The site addressed here, on a putative NrdI-like protein from the Terrabacteria group, poses a problem of mixed chemistry. Its helices and loops set lysines, arginines and carboxylates beside aromatic and aliphatic side chains, so an antibody Fv must cover nonpolar surface while compensating any charges it removes from water.

Target sequence: MVRIVYATRSGNGEKIVKSLNWTDDSLKITDGTERVEGDYVIFTYSTGKGAVPKPVRTFLEANPGVKAVVGSGSLENHAETFSFAADKISEAYHVPVLAKVNGSGTAEDIKQIREALSNY

Starting Fv: VH: QVQLVQSGAEVKKPGASVKVSCKASGYTFTLSETHWVRQAPGQGLEWMGYIFPFFGIIKYNEKFKGKATMTSDTSASTAYMELSSLRSDDTAVYYCARVEILGSGAMDYWGQGTTVTVSS VL: DIVMTQSPSTLSASVGDRVTITCKASQSIDEDLAWYQQKPGKAPKLLISDADSLESGVPSRFSGSGSGTEFTLTISSLQPDDFATYFCQQYDSLPLTFGQGTKLEIK

Co-folded model of the target and the binder:
Amino acid sequence: MVRIVYATRSGNGEKIVKSLNWTDDSLKITDGTERVEGDYVIFTYSTGKGAVPKPVRTFLEANPGVKAVVGSGSLENHAETFSFAADKISEAYHVPVLAKVNGSGTAEDIKQIREALSNY
Amino acid sequence: QVQLVQSGAEVKKPGASVKVSCKASGYTFTLSETHWVRQAPGQGLEWMGYIFPFFGIIKYNEKFKGKATMTSDTSASTAYMELSSLRSDDTAVYYCARVEILGSGAMDYWGQGTTVTVSS
Amino acid sequence: DIVMTQSPSTLSASVGDRVTITCKASQSIDEDLAWYQQKPGKAPKLLISDADSLESGVPSRFSGSGSGTEFTLTISSLQPDDFATYFCQQYDSLPLTFGQGTKLEIK
Repeated sequence: MVRIVYATRSGNGEKIVKSLNWTDDSLKITDGTERVEGDYVIFTYSTGKGAVPKPVRTFLEANPGVKAVVGSGSLENHAETFSFAADKISEAYHVPVLAKVNGSGTAEDIKQIREALSNY
Repeated sequence: QVQLVQSGAEVKKPGASVKVSCKASGYTFTLSETHWVRQAPGQGLEWMGYIFPFFGIIKYNEKFKGKATMTSDTSASTAYMELSSLRSDDTAVYYCARVEILGSGAMDYWGQGTTVTVSS
Repeated sequence: DIVMTQSPSTLSASVGDRVTITCKASQSIDEDLAWYQQKPGKAPKLLISDADSLESGVPSRFSGSGSGTEFTLTISSLQPDDFATYFCQQYDSLPLTFGQGTKLEIK
């Protein structure tokens, strides 16, 4: 199974990983100094401005195996910049955005992400 | 070398318009945000908005909606800001500044500034 | 809008002094804070991003710290070139906002 590397501020990333049944193949990043060998999919939130969070930027620079990105965010609080970090990572690293999830996501979001992850 | 070169100083009468240019070089203009910041004489810095050509995004500080119009010419790597219906309190130095796609969100390179003076 | 409040507004110091400037945000901005230096007639220059990350080419006597709502810029041993105005700026959310500035003057 491909590794999920995730950053979270409000716990939503962790909830998504648990809902996917991916906990044993996941790595939570806090400051971005964590290391992973091989391929991974990055799950990230966006800052209020829609930037890639510092821990995620730091991790991506040091760990070259990213294959795709899943974005999370809050349509209630940041509709204008919803999941822009995922789009920025996708362009810079030439990887697909698999999903953009509001909060911890719906059952349909989880199903879509699980299906996409099966390709890795 | 990253460089932003702005158009020269302007003296205008109330009611006129002015269009300030910001020519980018040494980086991929479309994959960066170009921000506009003003500084009235003896005052602090005030963010006006940004343009991000790759995403087709233009965002204004609400304070400057209707006053400022931001555009770009991607073939010339140039951002523009037009100020309309000029008043004496629009007298300021106007800066352009870059934020790169995976940057921190800070403005890492600035143009030299364009002084706009509005006097009767 | 997030209000950024700097203190002090003006600071007088001598060459060799240790100087600290503070910046307070009206709500949490995590680490999404920059410090800029501006000399008269010049554009601002980025010193520090992400609260504590020193920009390339900036002297190591500059340092930043803080997270959430309270941030500091420290100059460990003031040099003649450091007399300028300093601005903090948040980039956590739109609209982007600057502190009012701190003018650092020679004593």

All structures and outcomes come from computation, with none measured by experiment. Binder residues are marked VH or VL, and unmarked residues belong to the target; numbering is sequential along each chain. Each design is made from, and compared with, the best variant so far, called the parent.

## Design 1: VH G103Y

VH G103, in CDR-H3, only grazes R57. With tyrosine here, the modelled interface deteriorates sharply, and the change is dropped. The Fv can no longer be placed reliably on the target, possibly because the loop has no room for a ring or needs the flexibility of glycine.

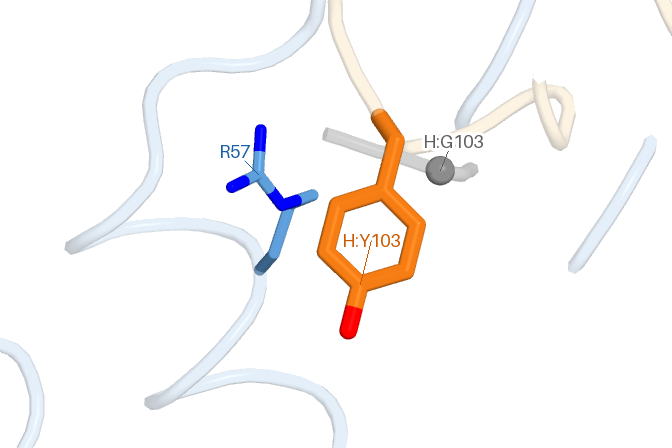
VH G103Y is shown near R57, with the old side chain in gray, the new one in orange and the target residue in blue. Each close-up shows one of several predicted models, with close polar atoms joined by dashes; the text follows the consensus of the predictions, so the two can differ.

## Design 2: VH T30R

VH T30, in CDR-H1, has no lasting contact with the target. The arginine variant comes out ahead in the prediction and becomes the parent. VH R30 forms a salt bridge with E91, suggesting that its length and positive charge engage a carboxylate beyond the reach of threonine.

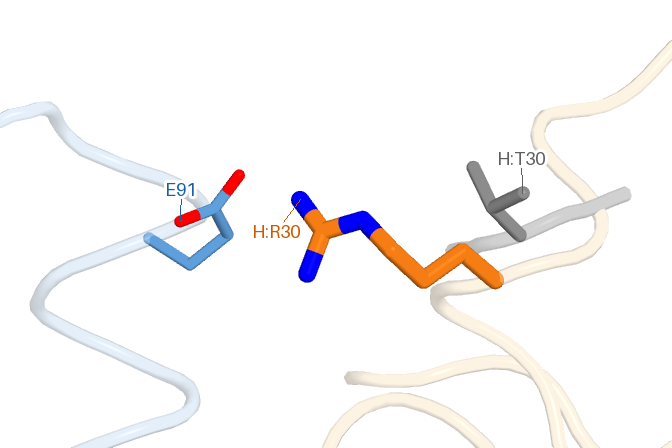
VH T30R is shown with E91.

## Design 3: VH F54Y

VH F54, in CDR-H2, rests against D87 and E91. Adding a hydroxyl puts the design behind in the prediction, so phenylalanine stays. VH Y54 keeps E91 but loses D87; the hydroxyl may be awkward to accommodate beside these carboxylates.

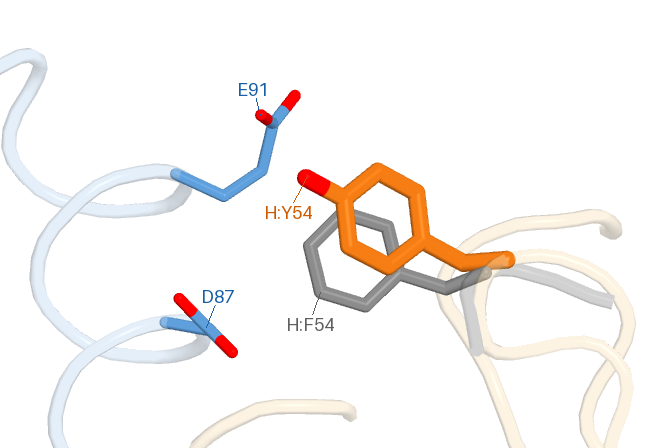
VH F54Y is shown with D87 and E91.

## Design 4: VH F55V

The neighbouring VH F55 lies across F84, D87 and K88. On changing it to valine, the modelled interface deteriorates greatly, and the parent stands. VH V55 reaches only F84. Elsewhere, VH E33 gains a salt bridge to K88 and the VH G103 backbone a hydrogen bond to R57, but these apparently cannot replace the ring's broad coverage of the helix.

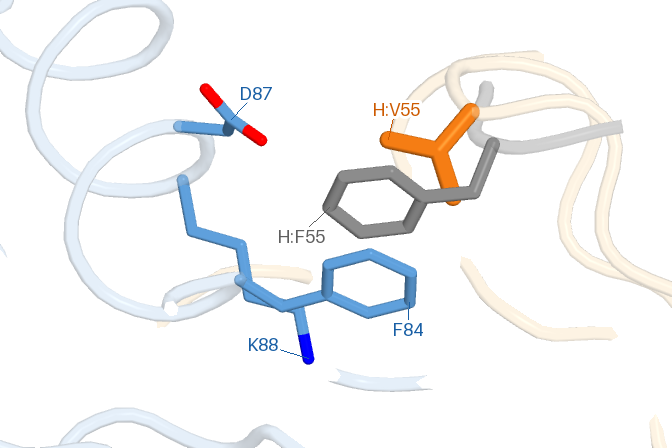
VH F55V is shown with F84, D87 and K88.

## Design 5: VH F52D

VH F52, also in CDR-H2, leans on K88. Aspartate leaves the prediction about level and is not adopted. VH D52 finds no regular partner, which suggests that this contact with K88 contributes little.

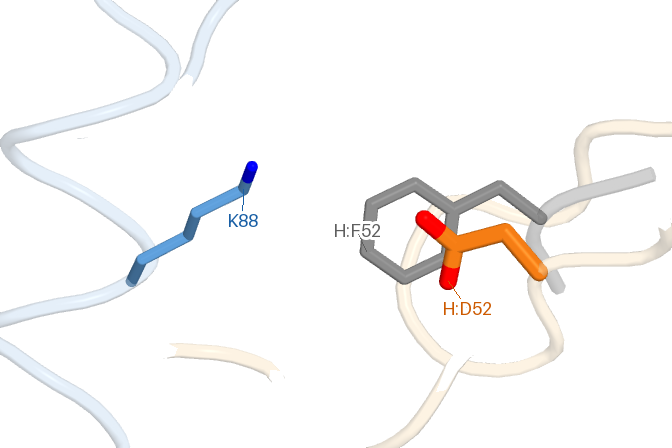
VH F52D is shown with K88.

## Design 6: VL D32H

VL D32, in CDR-L1, makes no consistent contact with the target. With histidine, the modelled interface improves greatly, and the change is carried forward. VL H32 lies against T47 and hydrogen-bonds to it. The imidazole probably suits this target loop because it offers both a flat surface and a polar partner.

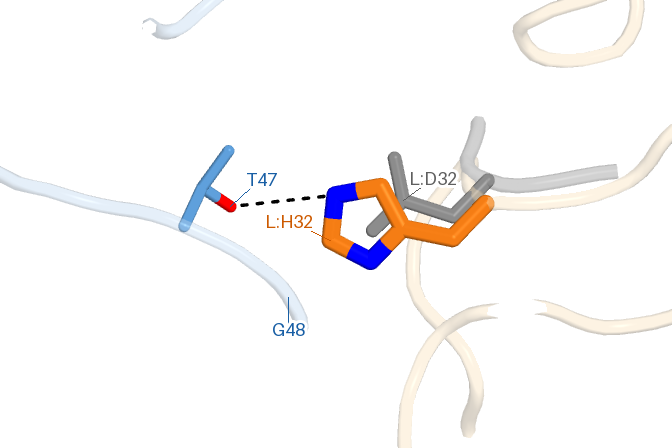
VL D32H is shown with T47 and G48.

## Design 7: VH I57M + VH G103V

VH I57, in CDR-H2, contacts F84, while VH G103 brushes A51 and R57. The pair of changes comes out far behind in the prediction and is discarded. VH M57 still meets F84, VH V103 skims R57, and VH L102 gains contact with V52. These contacts do not explain the loss. Design 1 casts suspicion on replacing the glycine, but neither change is tested alone.

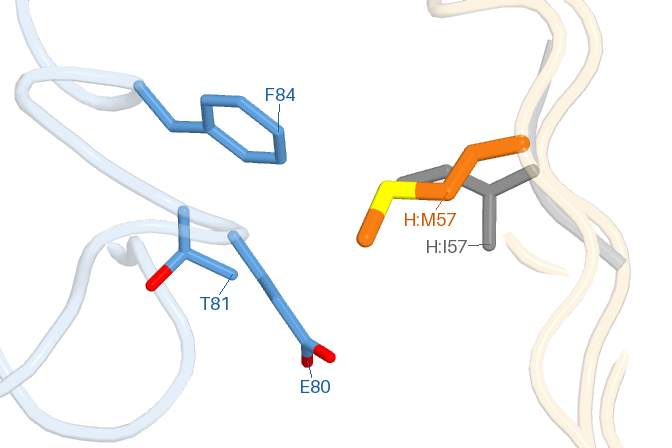
VH I57M is shown with E80, T81 and F84.

## Design 8: VH H35S

VH H35, in CDR-H1, has only marginal contact with K49. The modelled interface is essentially unchanged by serine, and the parent is retained. VH S35 has no persistent contact, so the light touch on K49 seems dispensable.

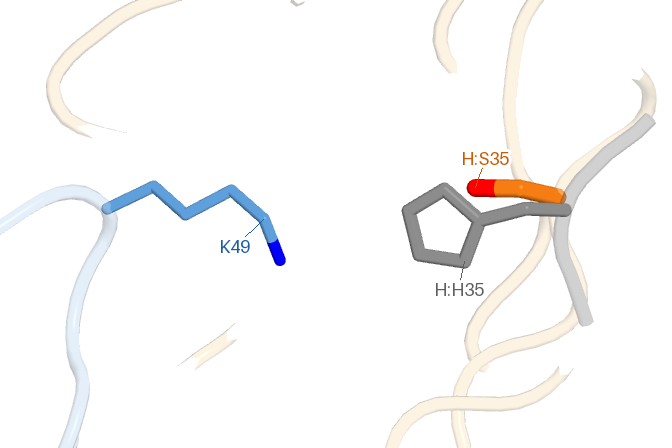
VH H35S is shown with K49.

## Design 9: VH F52R + VH F55W

VH F52 sits against K88, and VH F55 covers F84, D87 and K88. When both are changed, the modelled interface deteriorates severely, and neither change is kept. No dependable arrangement of the complex emerges. Arginine may repel K88, or tryptophan may crowd the helix; the two effects cannot be separated.

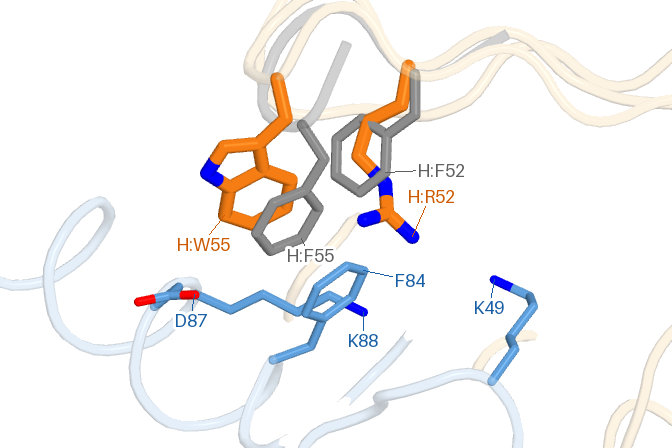
VH F52R + VH F55W is shown with K49, F84, D87 and K88.

## Design 10: VH G103D

VH G103 lightly touches A51 and R57. The aspartate variant falls behind in the prediction and is set aside. Despite its complementary charge, VH D103 only grazes R57 and forms no salt bridge. The result is consistent with a loop that needs glycine's small size or backbone freedom.

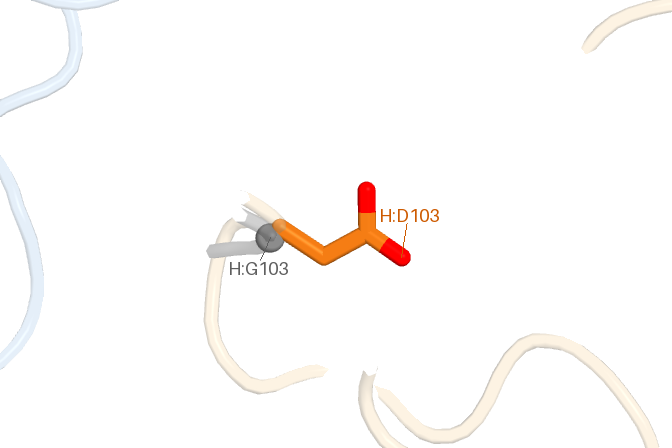
VH G103D is shown with no target residue near enough to be drawn.

## Design 11: VH K59S

VH K59, in CDR-H2, forms a salt bridge with E80. Serine comes out roughly even in the prediction, and lysine remains. VH S59 loses the bridge and gains nothing in its place; the ion pair may do little more than repay the cost of shedding water.

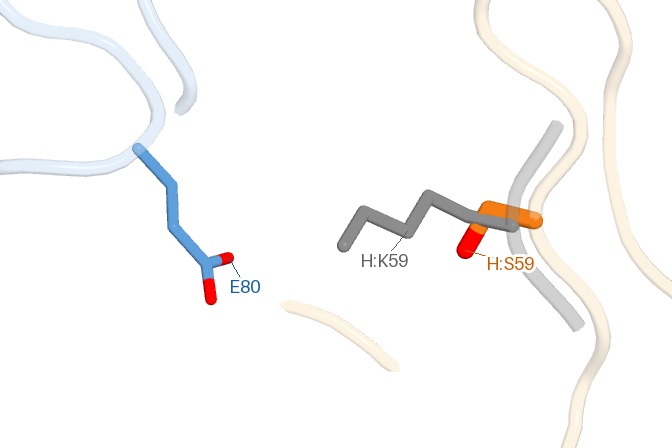
VH K59S is shown with E80.

## Design 12: VL D52G

VL D52, in CDR-L2, makes a salt bridge with K54. Removing the side chain has little effect on the prediction, and the parent stays. VL G52 has no stable contact, implying that this bridge also adds little.

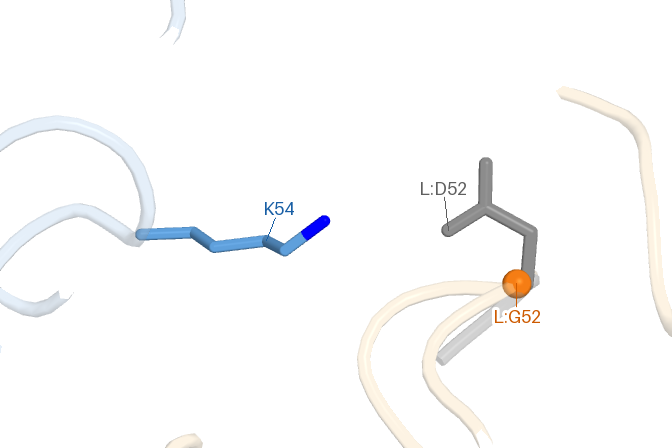
VL D52G is shown with K54.

## Design 13: VH S104W

VH S104, in CDR-H3, just reaches A51 and R57. Tryptophan comes out far behind in the prediction and is not retained. VH W104 presses against P53, K54 and R57, while VL L96 loses contact with K49. The large ring may gain local contact by shifting the rest of the Fv.

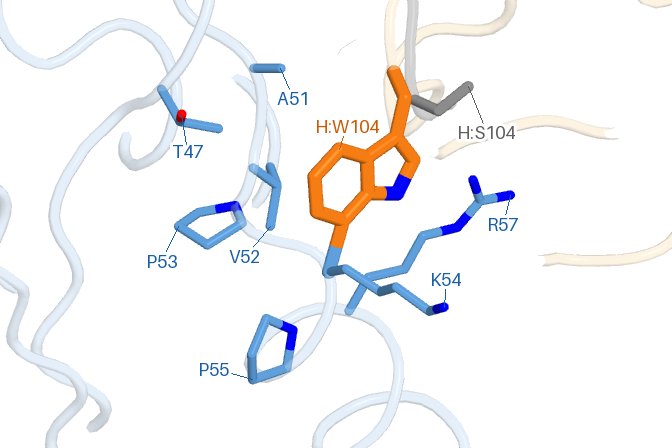
VH S104W is shown with T47, A51, V52, P53, K54, P55 and R57.

## Design 14: VH S104Y

The same serine, at the fringe of A51 and R57, becomes tyrosine. The modelled interface deteriorates steeply, so serine is kept. VH Y104 rests on R57, and VL L96 again parts from K49. The shared loss suggests that aromatic bulk here disturbs the fit across both chains.

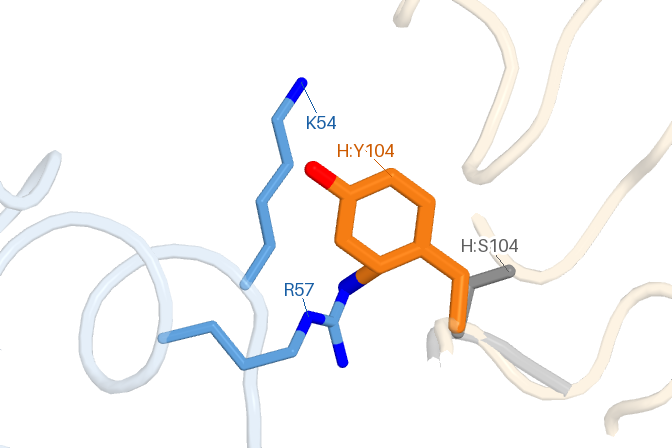
VH S104Y is shown with K54 and R57.

## Design 15: VH F54V + VL L96D

VH F54 contacts D87 and E91, and VL L96, in CDR-L3, lies against K49. Together the changes come out ahead in the prediction, and both enter the parent. VL D96 forms a salt bridge with K49, VH V54 keeps E91, and VH F55 extends to E91. Meanwhile, VH E33 loses its salt bridge to K49, VH L31 its contact with E91, and VH F52 its contact with K88. A better-placed carboxylate for K49 is a plausible reason, but neither change can be credited alone.

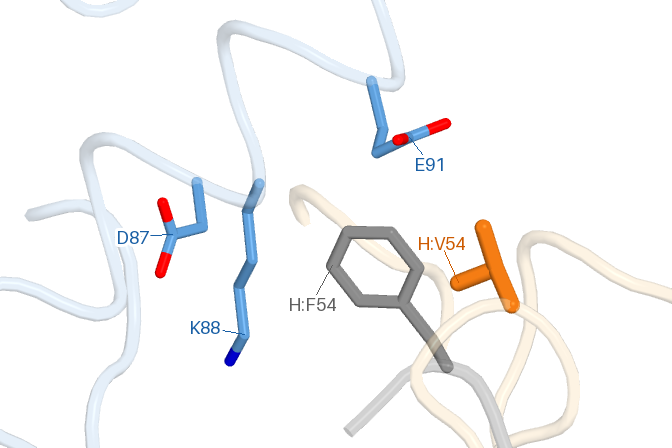
VH F54V is shown with D87, K88 and E91.

## Design 16: VH K59F

In this parent, VH K59 has no sustained target contact. Phenylalanine leaves the prediction much the same and is not taken up. VH F59 likewise finds no partner, as might be expected of a peripheral position.

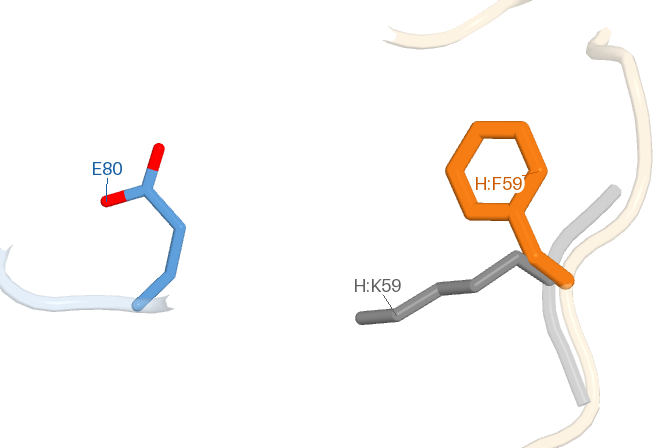
VH K59F is shown with E80.

## What the predictions favor

The best variant is design 15, which carries VH T30R + VH F54V + VL D32H + VL L96D. It comes out far ahead of the start in the prediction, and its interface is modelled with confidence.

Final Fv: VH: QVQLVQSGAEVKKPGASVKVSCKASGYTFRLSETHWVRQAPGQGLEWMGYIFPVFGIIKYNEKFKGKATMTSDTSASTAYMELSSLRSDDTAVYYCARVEILGSGAMDYWGQGTTVTVSS VL: DIVMTQSPSTLSASVGDRVTITCKASQSIDEHLAWYQQKPGKAPKLLISDADSLESGVPSRFSGSGSGTEFTLTISSLQPDDFATYFCQQYDSLPDTFGQGTKLEIK

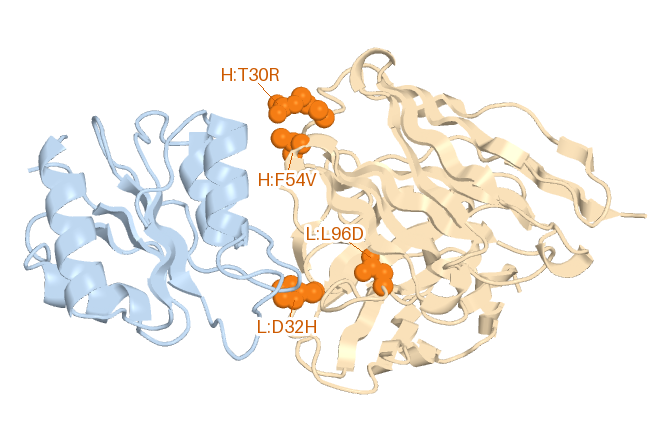
The whole final complex is shown with the target in pale blue, the binder in pale orange and the side chains that differ from the start as orange spheres.

Along the target helix from F84 to Y93, the predictions favor nonpolar coverage. Phenylalanine at VH 55 spans F84, D87, K88 and E91, with VH F52 and VH I57 also on F84 and VH V54 on E91. VH I101 meets K88, and VH L102 covers K88, I89, A92 and Y93 while its backbone hydrogen-bonds to R57.

Around this patch, they favor specific polar partners: histidine at VL 32 for T47, arginine at VH 30 for E91 and, at least alongside VH V54, aspartate at VL 96 for K49, which VL L94 also touches. VL D50 pairs with R57 and VL S53 hydrogen-bonds to K54, although neither is varied. The salt bridges from VH K59 and VL D52 appear optional.

The predictions disfavor valine at VH 55, tyrosine at VH 54 and the combination VH F52R + VH F55W. Beside A51 and R57 they favor a compact CDR-H3, with glycine kept at VH 103 and no large aromatic at VH 104.